# Substitutions in a minibinder against a viral TNase-like protein

The target was a TNase-like domain-containing protein from a viral metagenome.

Target sequence: MGNICITGICSTVCQPKWSKYDNKTEELSFKGQKLKCKVVSVYDGDTMRVVFPLNGKMYKWNCRLLGIDTPELRTKNKREKELAIMAKENLIKLVFNKIIHIHCGGWDKYGRLLVTPITKEEGNICGWLVKHKYAKSYDGGKKSSWKK

Starting minibinder sequence: LEPFFREVERLVRRIEAAAGDPAAQRRYARQIVAAIRRNASRLSESGRVFKVMVEQAPEHGYDHLPLMFERFREQE

Modelled complex:
């Protein structure tokens, strides 16, 4: 038995027992899961949006590529901006509008799902981007310089 | 393809000039997409990628389109 349903207010669903829950309740997490999804937006070389279902309903999820950093699009530095556009171009080529898998991590401080996109041909997309010099490895510390 | 690139360049310039008028910018962007579609058989994958960037621009902003167009033209 959950919380007491208030007579005349309870419609089709009885309420949970609210007193049972506090700030120790676990956060929603997909960590460790490999999910099938469709990529529906690529903002830059490390940021994209995907769709996959939760509890039978399709949702759009803001994603950040785990463990890498790409050049910033909104920089004033022209060379960095060109590199950022190249990274975005390549991520679009690899994943946009395709059905792929993502290996999920946690959430970042902006509420984005940390992911490693996996494709049949390229495998680990984060590794691909680093190998081809469109991204650098990033562990959450200081961002690398894109001066070259 | 020279008339195509001139048409797209003109439309990109019109998008720049229409800063602050999102409806006008969207109309010009749709014209770029249409031009790419009409020439799709003559364009490489760089044309498809540029089309995606133009289609996403209402959400992502138009500031980078001139440089994106320059890169697209260079790849063709």
């Amino acid at each position: 038995m959950g919380n007491i349903c208030i007579t005349g207010i309870c419609s089709t669903v009885c309420q949970p027992k609210w007193s049972k829950y506090d700030n120790k309740t676990e956060e929603l997490s997909f960590k460790g899961q490999k999910l099938k999804c469709k990529v529906v937006s690529v903002y830059d070389g490390d940021t994209m949006r995907v769709v996959f279902p939760l509890n039978g309903k399709m949702y759009k999820w803001n994603c950040r590529l785990l463990g890498i950093d790409t050049p910033e699009l909104r920089t004033k530095n022209k060379r960095e901006k060109e590199l950022a556009i190249m990274a975005k171009e390549n991520l679009i080529k690899l994943v946009f509008n395709k059905i792929i898998h993502i290996h999920c991590g946690g959430w970042d401080k902006y509420g984005r799902l940390l992911v490693t996109p996996i494709t049949k041909e390229e495998g680990n997309i984060c590794g691909w981007l680093v190998k081809h010099k469109y991204a650098k490895s990033y562990d959450g510390g200081k961002k690398s310089s894109w001066k070259k | 393809l020279e008339p195509f690139f001139r048409e797209v360049e003109r439309l990109v310039r019109r998008i720049e000039a229409a800063a602050g008028d999102p409806a006008a910018q969207r109309r010009y962007a749709r014209q770029i997409v249409a031009a790419i579609r009409r020439n799709a058989s003559r364009l490489s994958e760089s044309g498809r990628v540029f089309k995606v960037m133009v289609e996403q621009a209402p959400e992502h902003g138009y500031d980078h389109l001139p440089l994106m167009f320059e890169r697209f033209r260079e790849q063709e």

All structures and binding outcomes below were computed, and none was measured.

## Arg71Glu

Versus the starting design, the Arg71Glu mutant was predicted to be a far weaker binder. Arg71, in the binder's helix 4, had lain against target Ile85, Met86 and Glu89 and formed a salt bridge with Glu89. The mutant could not be placed on the target with confidence, so its contacts were unknown. The charge reversal probably turned attraction to Glu89 into repulsion. The starting design remained the running best.

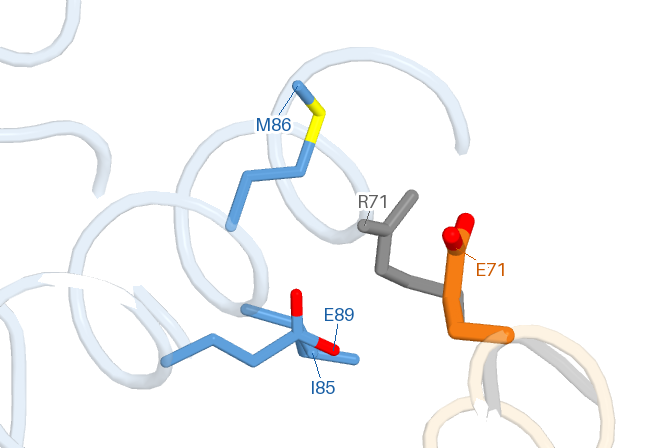
Arg71Glu laid onto the earlier pose beside target Ile85, Met86 and Glu89, with the old side chain gray, the new one orange and target residues blue. Only one of the repeated predictions is pictured each time, with dashes for its possible hydrogen bonds; only those that persist from model to model count as bonds in the text.

## Glu74Arg

The Glu74Arg mutant's modelled binding outperformed the running best. Binder Glu74, in helix 4, had made no lasting contact with the target, whereas the arginine formed a salt bridge with target Glu82. Binder Arg71 also paired with Glu82, while binder Leu67 stopped packing against it. Swapping a negative charge for a positive one apparently suited this acidic part of the target helix. Glu74Arg was carried forward.

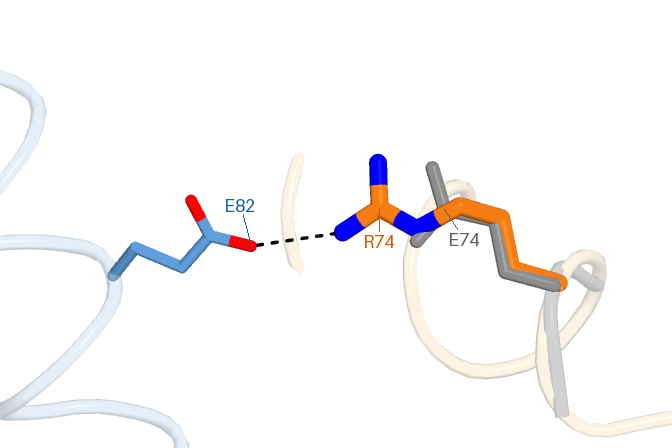
Glu74Arg with target Glu82.

## Glu45Trp

Binding was evaluated for Glu45Trp, which was predicted to hurt it badly. Glu45, in the binder's helix 3, had rested against target Lys93, and the tryptophan did the same. Elsewhere, binder Arg71 lost its salt bridge to target Glu82. The local contacts explained little, although an acid may complement the lysine better than a large neutral ring, even without a steady salt bridge. Glu45 was retained.

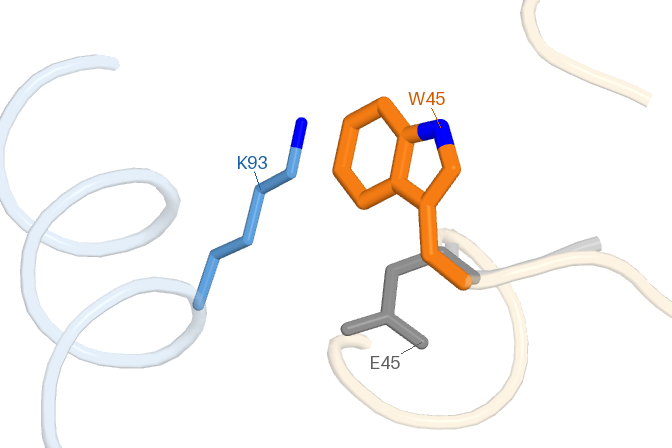
Glu45Trp with target Lys93.

## His64Arg

With His64Arg present, the binder's hold on the target was expected to loosen greatly. His64, in the binder's helix 4, had packed against target Leu73 and Lys81. The arginine kept the Leu73 contact but left Lys81, and binder His60 gained a hydrogen bond to target Lys88. A positive side chain was probably a poor neighbor for Lys81 and the nearby target Arg74. The running best was unchanged.

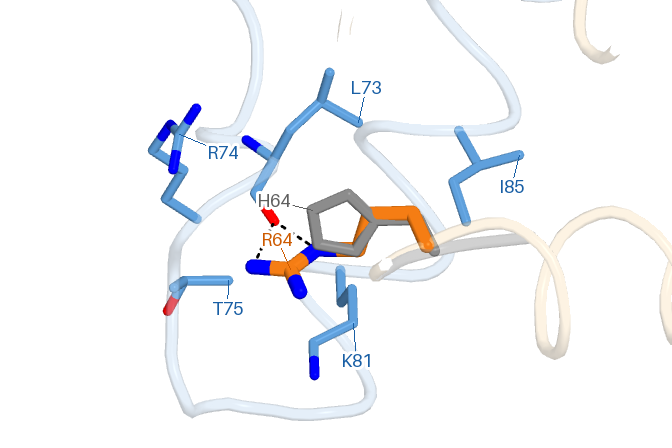
His64Arg with target Leu73, Arg74, Lys81 and Ile85.

## His60Ile and Gln75Leu

Together, His60Ile and Gln75Leu sharply weakened predicted binding. His60, in the binder's helix 3, had hydrogen-bonded to target Ser41 and packed against Tyr43. Isoleucine preserved the packing, but its side chain cannot form hydrogen bonds. Gln75, in the binder's helix 4, had only grazed target Glu89 and Lys93, and the leucine found no regular partner. Losing the Ser41 bond was a plausible cause, but the substitutions were not tested separately. Neither was kept.

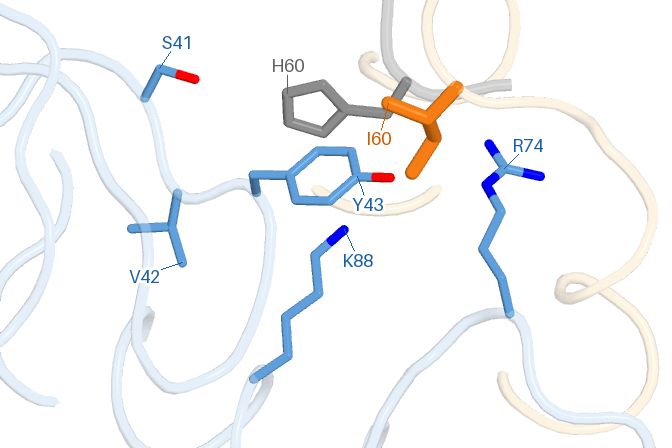
His60Ile with target Ser41, Val42 and Tyr43.

## Glu59Leu

Versus the running best, the Glu59Leu mutant was probably a much weaker binder. Glu59, in the binder's helix 3, had formed a salt bridge with Arg49 on a target strand. Leucine lost this pairing and made a backbone hydrogen bond with target Arg74.

The surrounding contacts also shifted. Binder Gln56 bonded to target Lys88, and binder His60 traded target Ser41 for the backbone of Tyr43 and packing on Leu73. Binder Leu67 and Met68 came away from target Lys81 and Lys88, respectively. The salt bridge may have helped set the binder's position. Glu59 stayed.

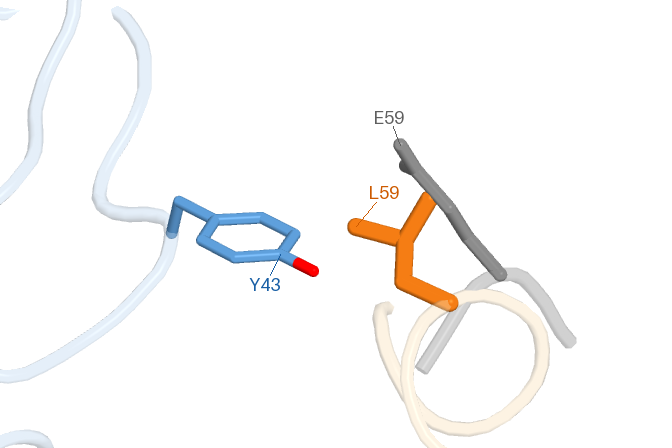
Glu59Leu near target Tyr43, with the old binder laid onto the new pose.

## Glu59Pro

The Glu59Pro mutant's computed binding fell far short of the running best. Proline gave up the salt bridge to target Arg49 and made no stable contact of its own. Binder Gln56 picked up a hydrogen bond to the backbone of target Val40 and packed against Ser41 and Phe96. As with leucine, binder His60, Leu67 and Met68 lost their respective contacts with target Ser41, Lys81 and Lys88. Proline can distort a helix, but the shared losses pointed to the missing acid as the common cause. The substitution was dropped.

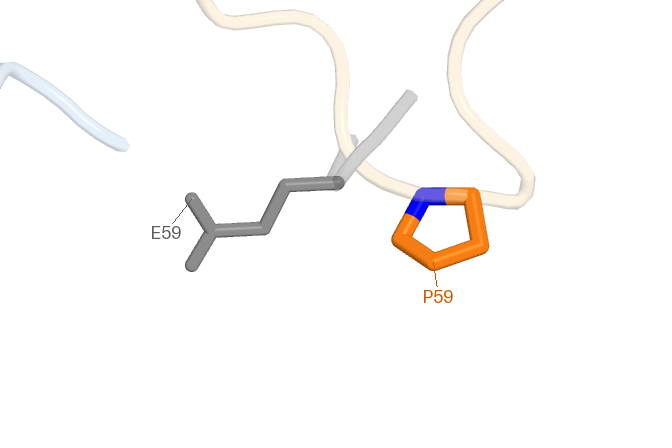
Glu59Pro with the old binder laid onto the new pose and no target residue close enough to be drawn.

## His64Trp

When binding was modelled for His64Trp, the substitution hurt it severely. The tryptophan kept the histidine's packing against target Leu73 and Lys81 and added Ile85. Further along helix 4, however, binder Met68 left target Lys88, and binder Arg71 and Arg74 both lost their salt bridges to target Glu82. The bulky ring may have displaced the helix, gaining local packing at the expense of charge pairs. The running best kept His64.

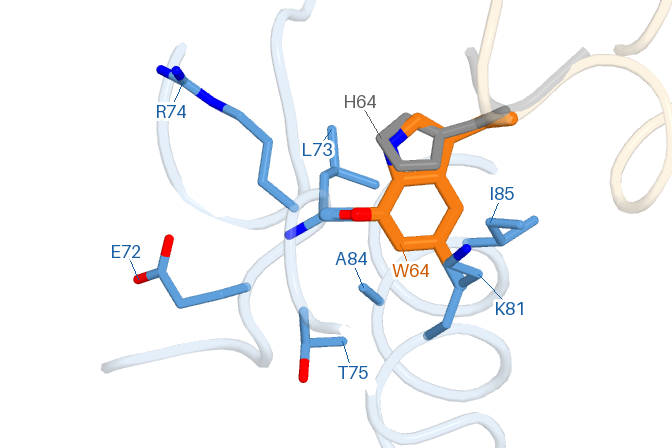
His64Trp with target Leu73, Arg74, Lys81 and Ile85.

## Gln56Arg

Provided Gln56Arg was present, the binder's predicted grip slackened drastically. Gln56, in the binder's helix 3, had hydrogen-bonded to the backbone of target Val42. The mutant yielded no reliable pose. Arginine may have been too long for a site that a neutral amide fitted, and its charge may have been unwelcome near target Lys88. The substitution was not adopted.

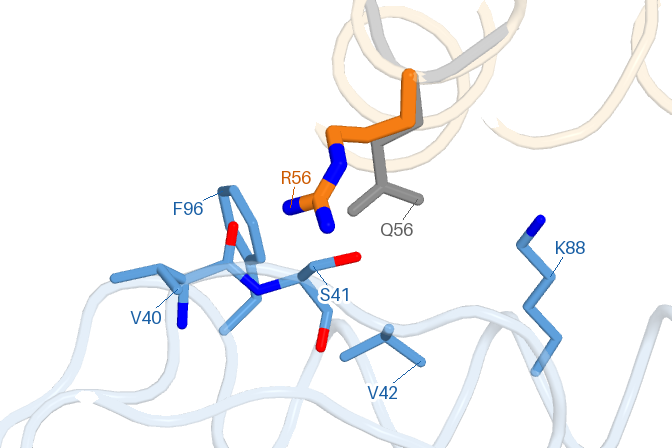
Gln56Arg laid onto the earlier pose near target Val40, Ser41, Val42, Lys88 and Phe96.

## His64Asp and Glu76Gln

The combined effect of His64Asp and Glu76Gln was to strengthen predicted binding. The aspartate gave up the histidine's contact with target Leu73 but still packed against Lys81, with which it now formed a salt bridge. Binder position 76, in the terminal loop, had no persistent target contact as either glutamate or glutamine.

A short acid facing a lysine was the likelier explanation, and it fitted the poor results with positive arginine and bulky tryptophan at position 64. Neither substitution was tested alone, however, so the credit could not be assigned. Both entered the running best.

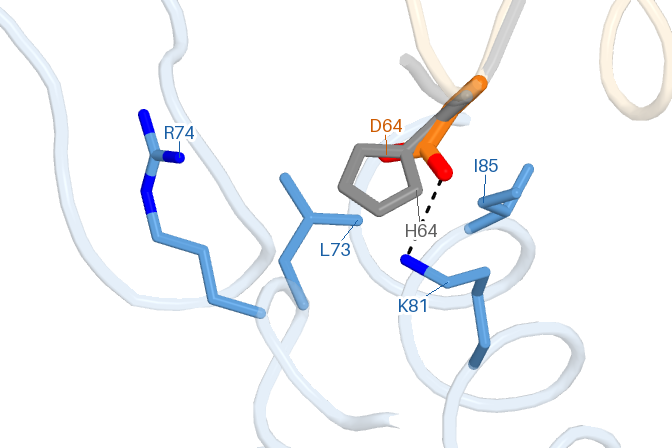
His64Asp with target Leu73, Arg74, Lys81 and Ile85.

## Met68Gln

Versus the running best, the Met68Gln mutant was likely the weaker binder. By this stage Met68, in the binder's helix 4, packed only against target Ile85, and the glutamine did likewise. The contacts therefore did not account for the decline. One possibility was that a polar amide paid a cost for shedding water beside the hydrophobic isoleucine. The substitution was set aside.

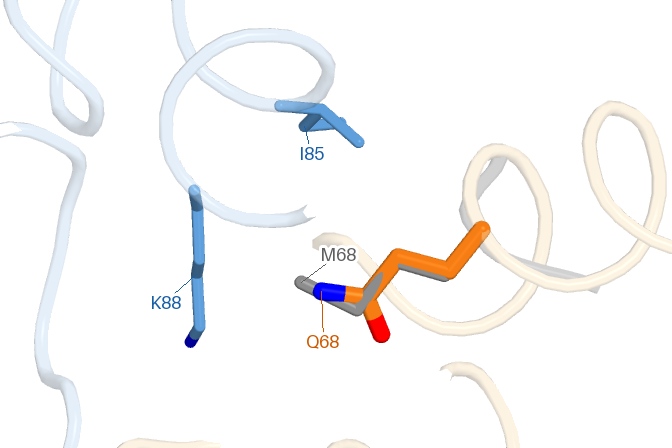
Met68Gln with target Ile85 and Lys88.

## Val49Phe and Met53Tyr

With Val49Phe and Met53Tyr, modelled binding underperformed the running best by a wide margin. Both positions lay in the binder's helix 3, facing a target helix. Val49 had packed against target Glu89, Ile92 and Lys93, and Met53 against Lys88, Glu89 and Ile92. No trustworthy pose emerged for the mutant. The aromatic rings may have overfilled the space around Ile92, though either one or both could have been responsible. Val49 and Met53 were retained.

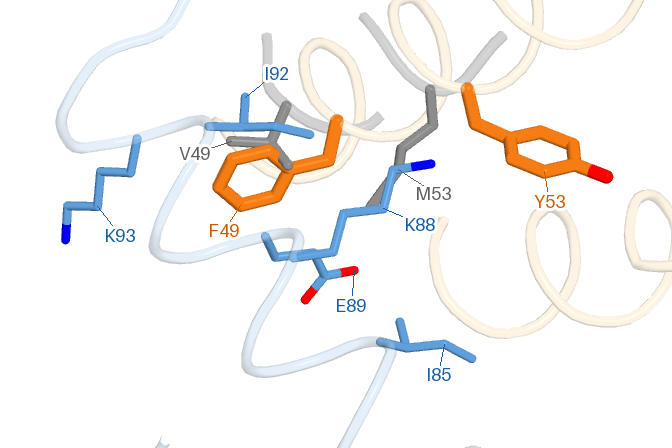
Val49Phe and Met53Tyr with target Ile85, Lys88, Glu89, Ile92 and Lys93.

## Glu59Trp

Binding was computed for Glu59Trp, which hurt it. The salt bridge to target Arg49 disappeared, and the tryptophan did not settle against the target. Binder Gln56 gained a hydrogen bond to target Lys88, while binder Leu67 came off target Lys81. The drop was milder than with leucine or proline, which had been tested in an earlier design, but again suggested that the charge pair mattered. Glu59 remained in place.

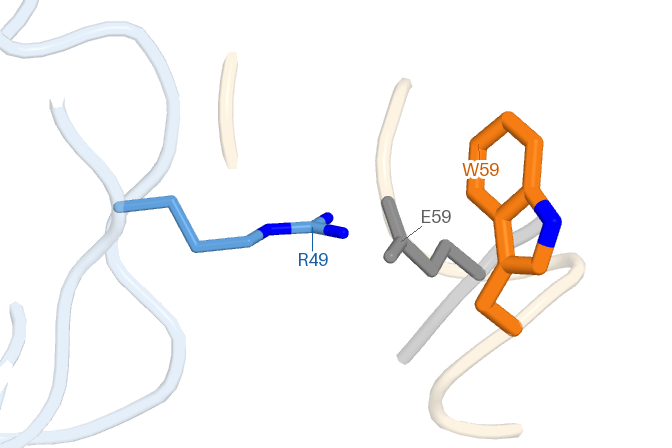
Glu59Trp with target Arg49.

## Glu45His

With Glu45His in place, the binder's hold was predicted to loosen. Histidine packed against target Lys93 as glutamate had, and no other contact changed, so the contacts offered no explanation. Histidine and tryptophan both removed a negative charge beside the lysine, which suggested an electrostatic role for Glu45. The running best stayed as it was.

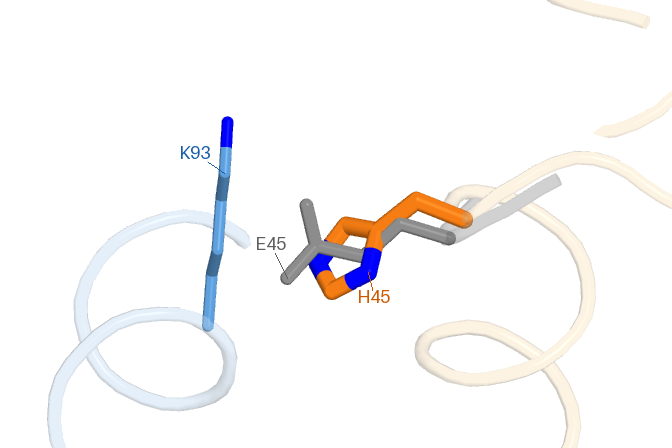
Glu45His with target Lys93.

## Met68Gly

Met68Gly left predicted binding about where it was. Glycine, having no side chain, only brushed target Ile85, but binder Asp64 now packed against that residue. Binder Asp63 gained a salt bridge to target Lys81, and binder His60 a hydrogen bond to the backbone of target Val42. Meanwhile, binder Met53 lost its packing against target Lys88, Glu89 and Ile92. These gains and losses may have cancelled, so the tie did not mean that position 68 was unimportant. The substitution was not carried forward.

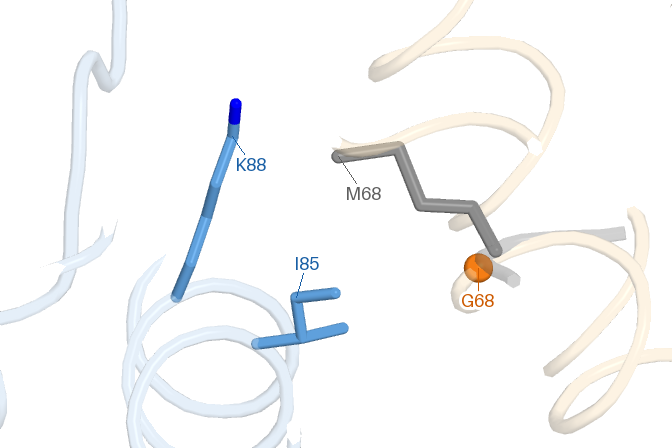
Met68Gly with target Ile85 and Lys88.

## Met68Tyr

Versus the running best, the Met68Tyr mutant was predicted to be the stronger binder. Tyrosine kept the methionine's packing against target Ile85 and added a hydrogen bond to Lys88. Binder Asp64 stopped packing against target Lys81, though their salt bridge survived. Binder Arg71 left target Met86, and binder Arg74 lost its salt bridge to target Glu82.

The ring probably supplied a nonpolar face for Ile85 while its hydroxyl reached the lysine, a combination that methionine, glutamine and glycine had not provided. Met68Tyr was carried forward.

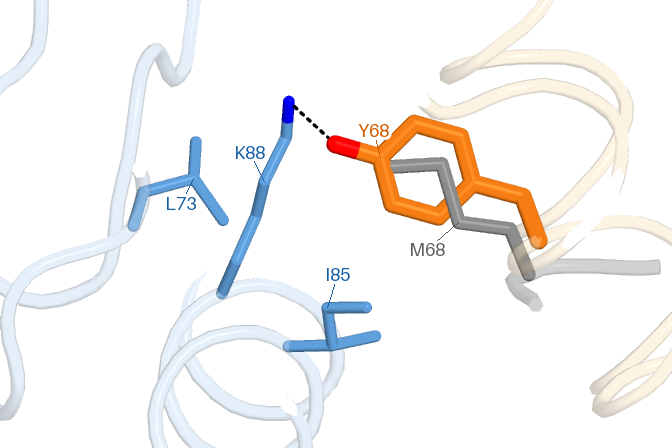
Met68Tyr with target Leu73, Ile85 and Lys88.

## The final design

The best design overall carried His64Asp, Met68Tyr, Glu74Arg and Glu76Gln. It was predicted to bind far better than the starting design, and its interface was modelled with confidence.

Final sequence: LEPFFREVERLVRRIEAAAGDPAAQRRYARQIVAAIRRNASRLSESGRVFKVMVEQAPEHGYDDLPLYFERFRRQQ

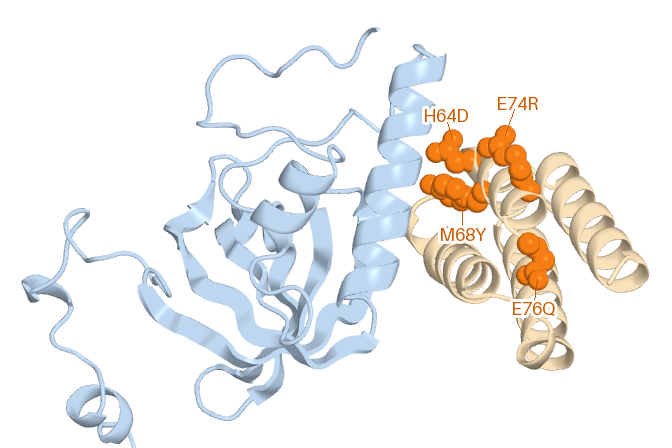
The final complex, with the target pale blue, the binder pale orange and the side chains that differ from the start as orange spheres.

## What this target wants from a binder

Binder helices 3 and 4 carried the interface. On helix 3, the predictions favored acids at positions 45 and 59, facing target Lys93 and Arg49. They also favored keeping hydrogen-bonding side chains at Gln56 and His60, for the target's Val42 backbone and Ser41, with His60 also resting on Tyr43. Modestly sized hydrophobic residues, Val49, Val52 and Met53, covered target Ile92, and Val52 also reached Phe96.

On helix 4, the favored design had a short acid at position 64, which in the final model paired with target Arg74 and Lys81. Binder Leu67 packed against target Lys81 and Ile85, and binder Tyr68 combined packing on Ile85 with a hydrogen bond to Lys88. Binder Arg71 lay on target Ile85 and formed salt bridges with Glu82 and Glu89. Arginine at binder position 74 helped when introduced, although its own salt bridge did not persist.

The predictions argued against removing the acids at binder positions 45 and 59, or placing an acid at 71, arginine at 56 or 64, tryptophan at 64 or glutamine at 68. They also disfavored aromatic rings at 49 and 53 together, and His60Ile combined with Gln75Leu. Overall, they favored complementary charges around closely fitted hydrophobic contacts, and added ring bulk paid off only at position 68, where it also brought a hydrogen bond.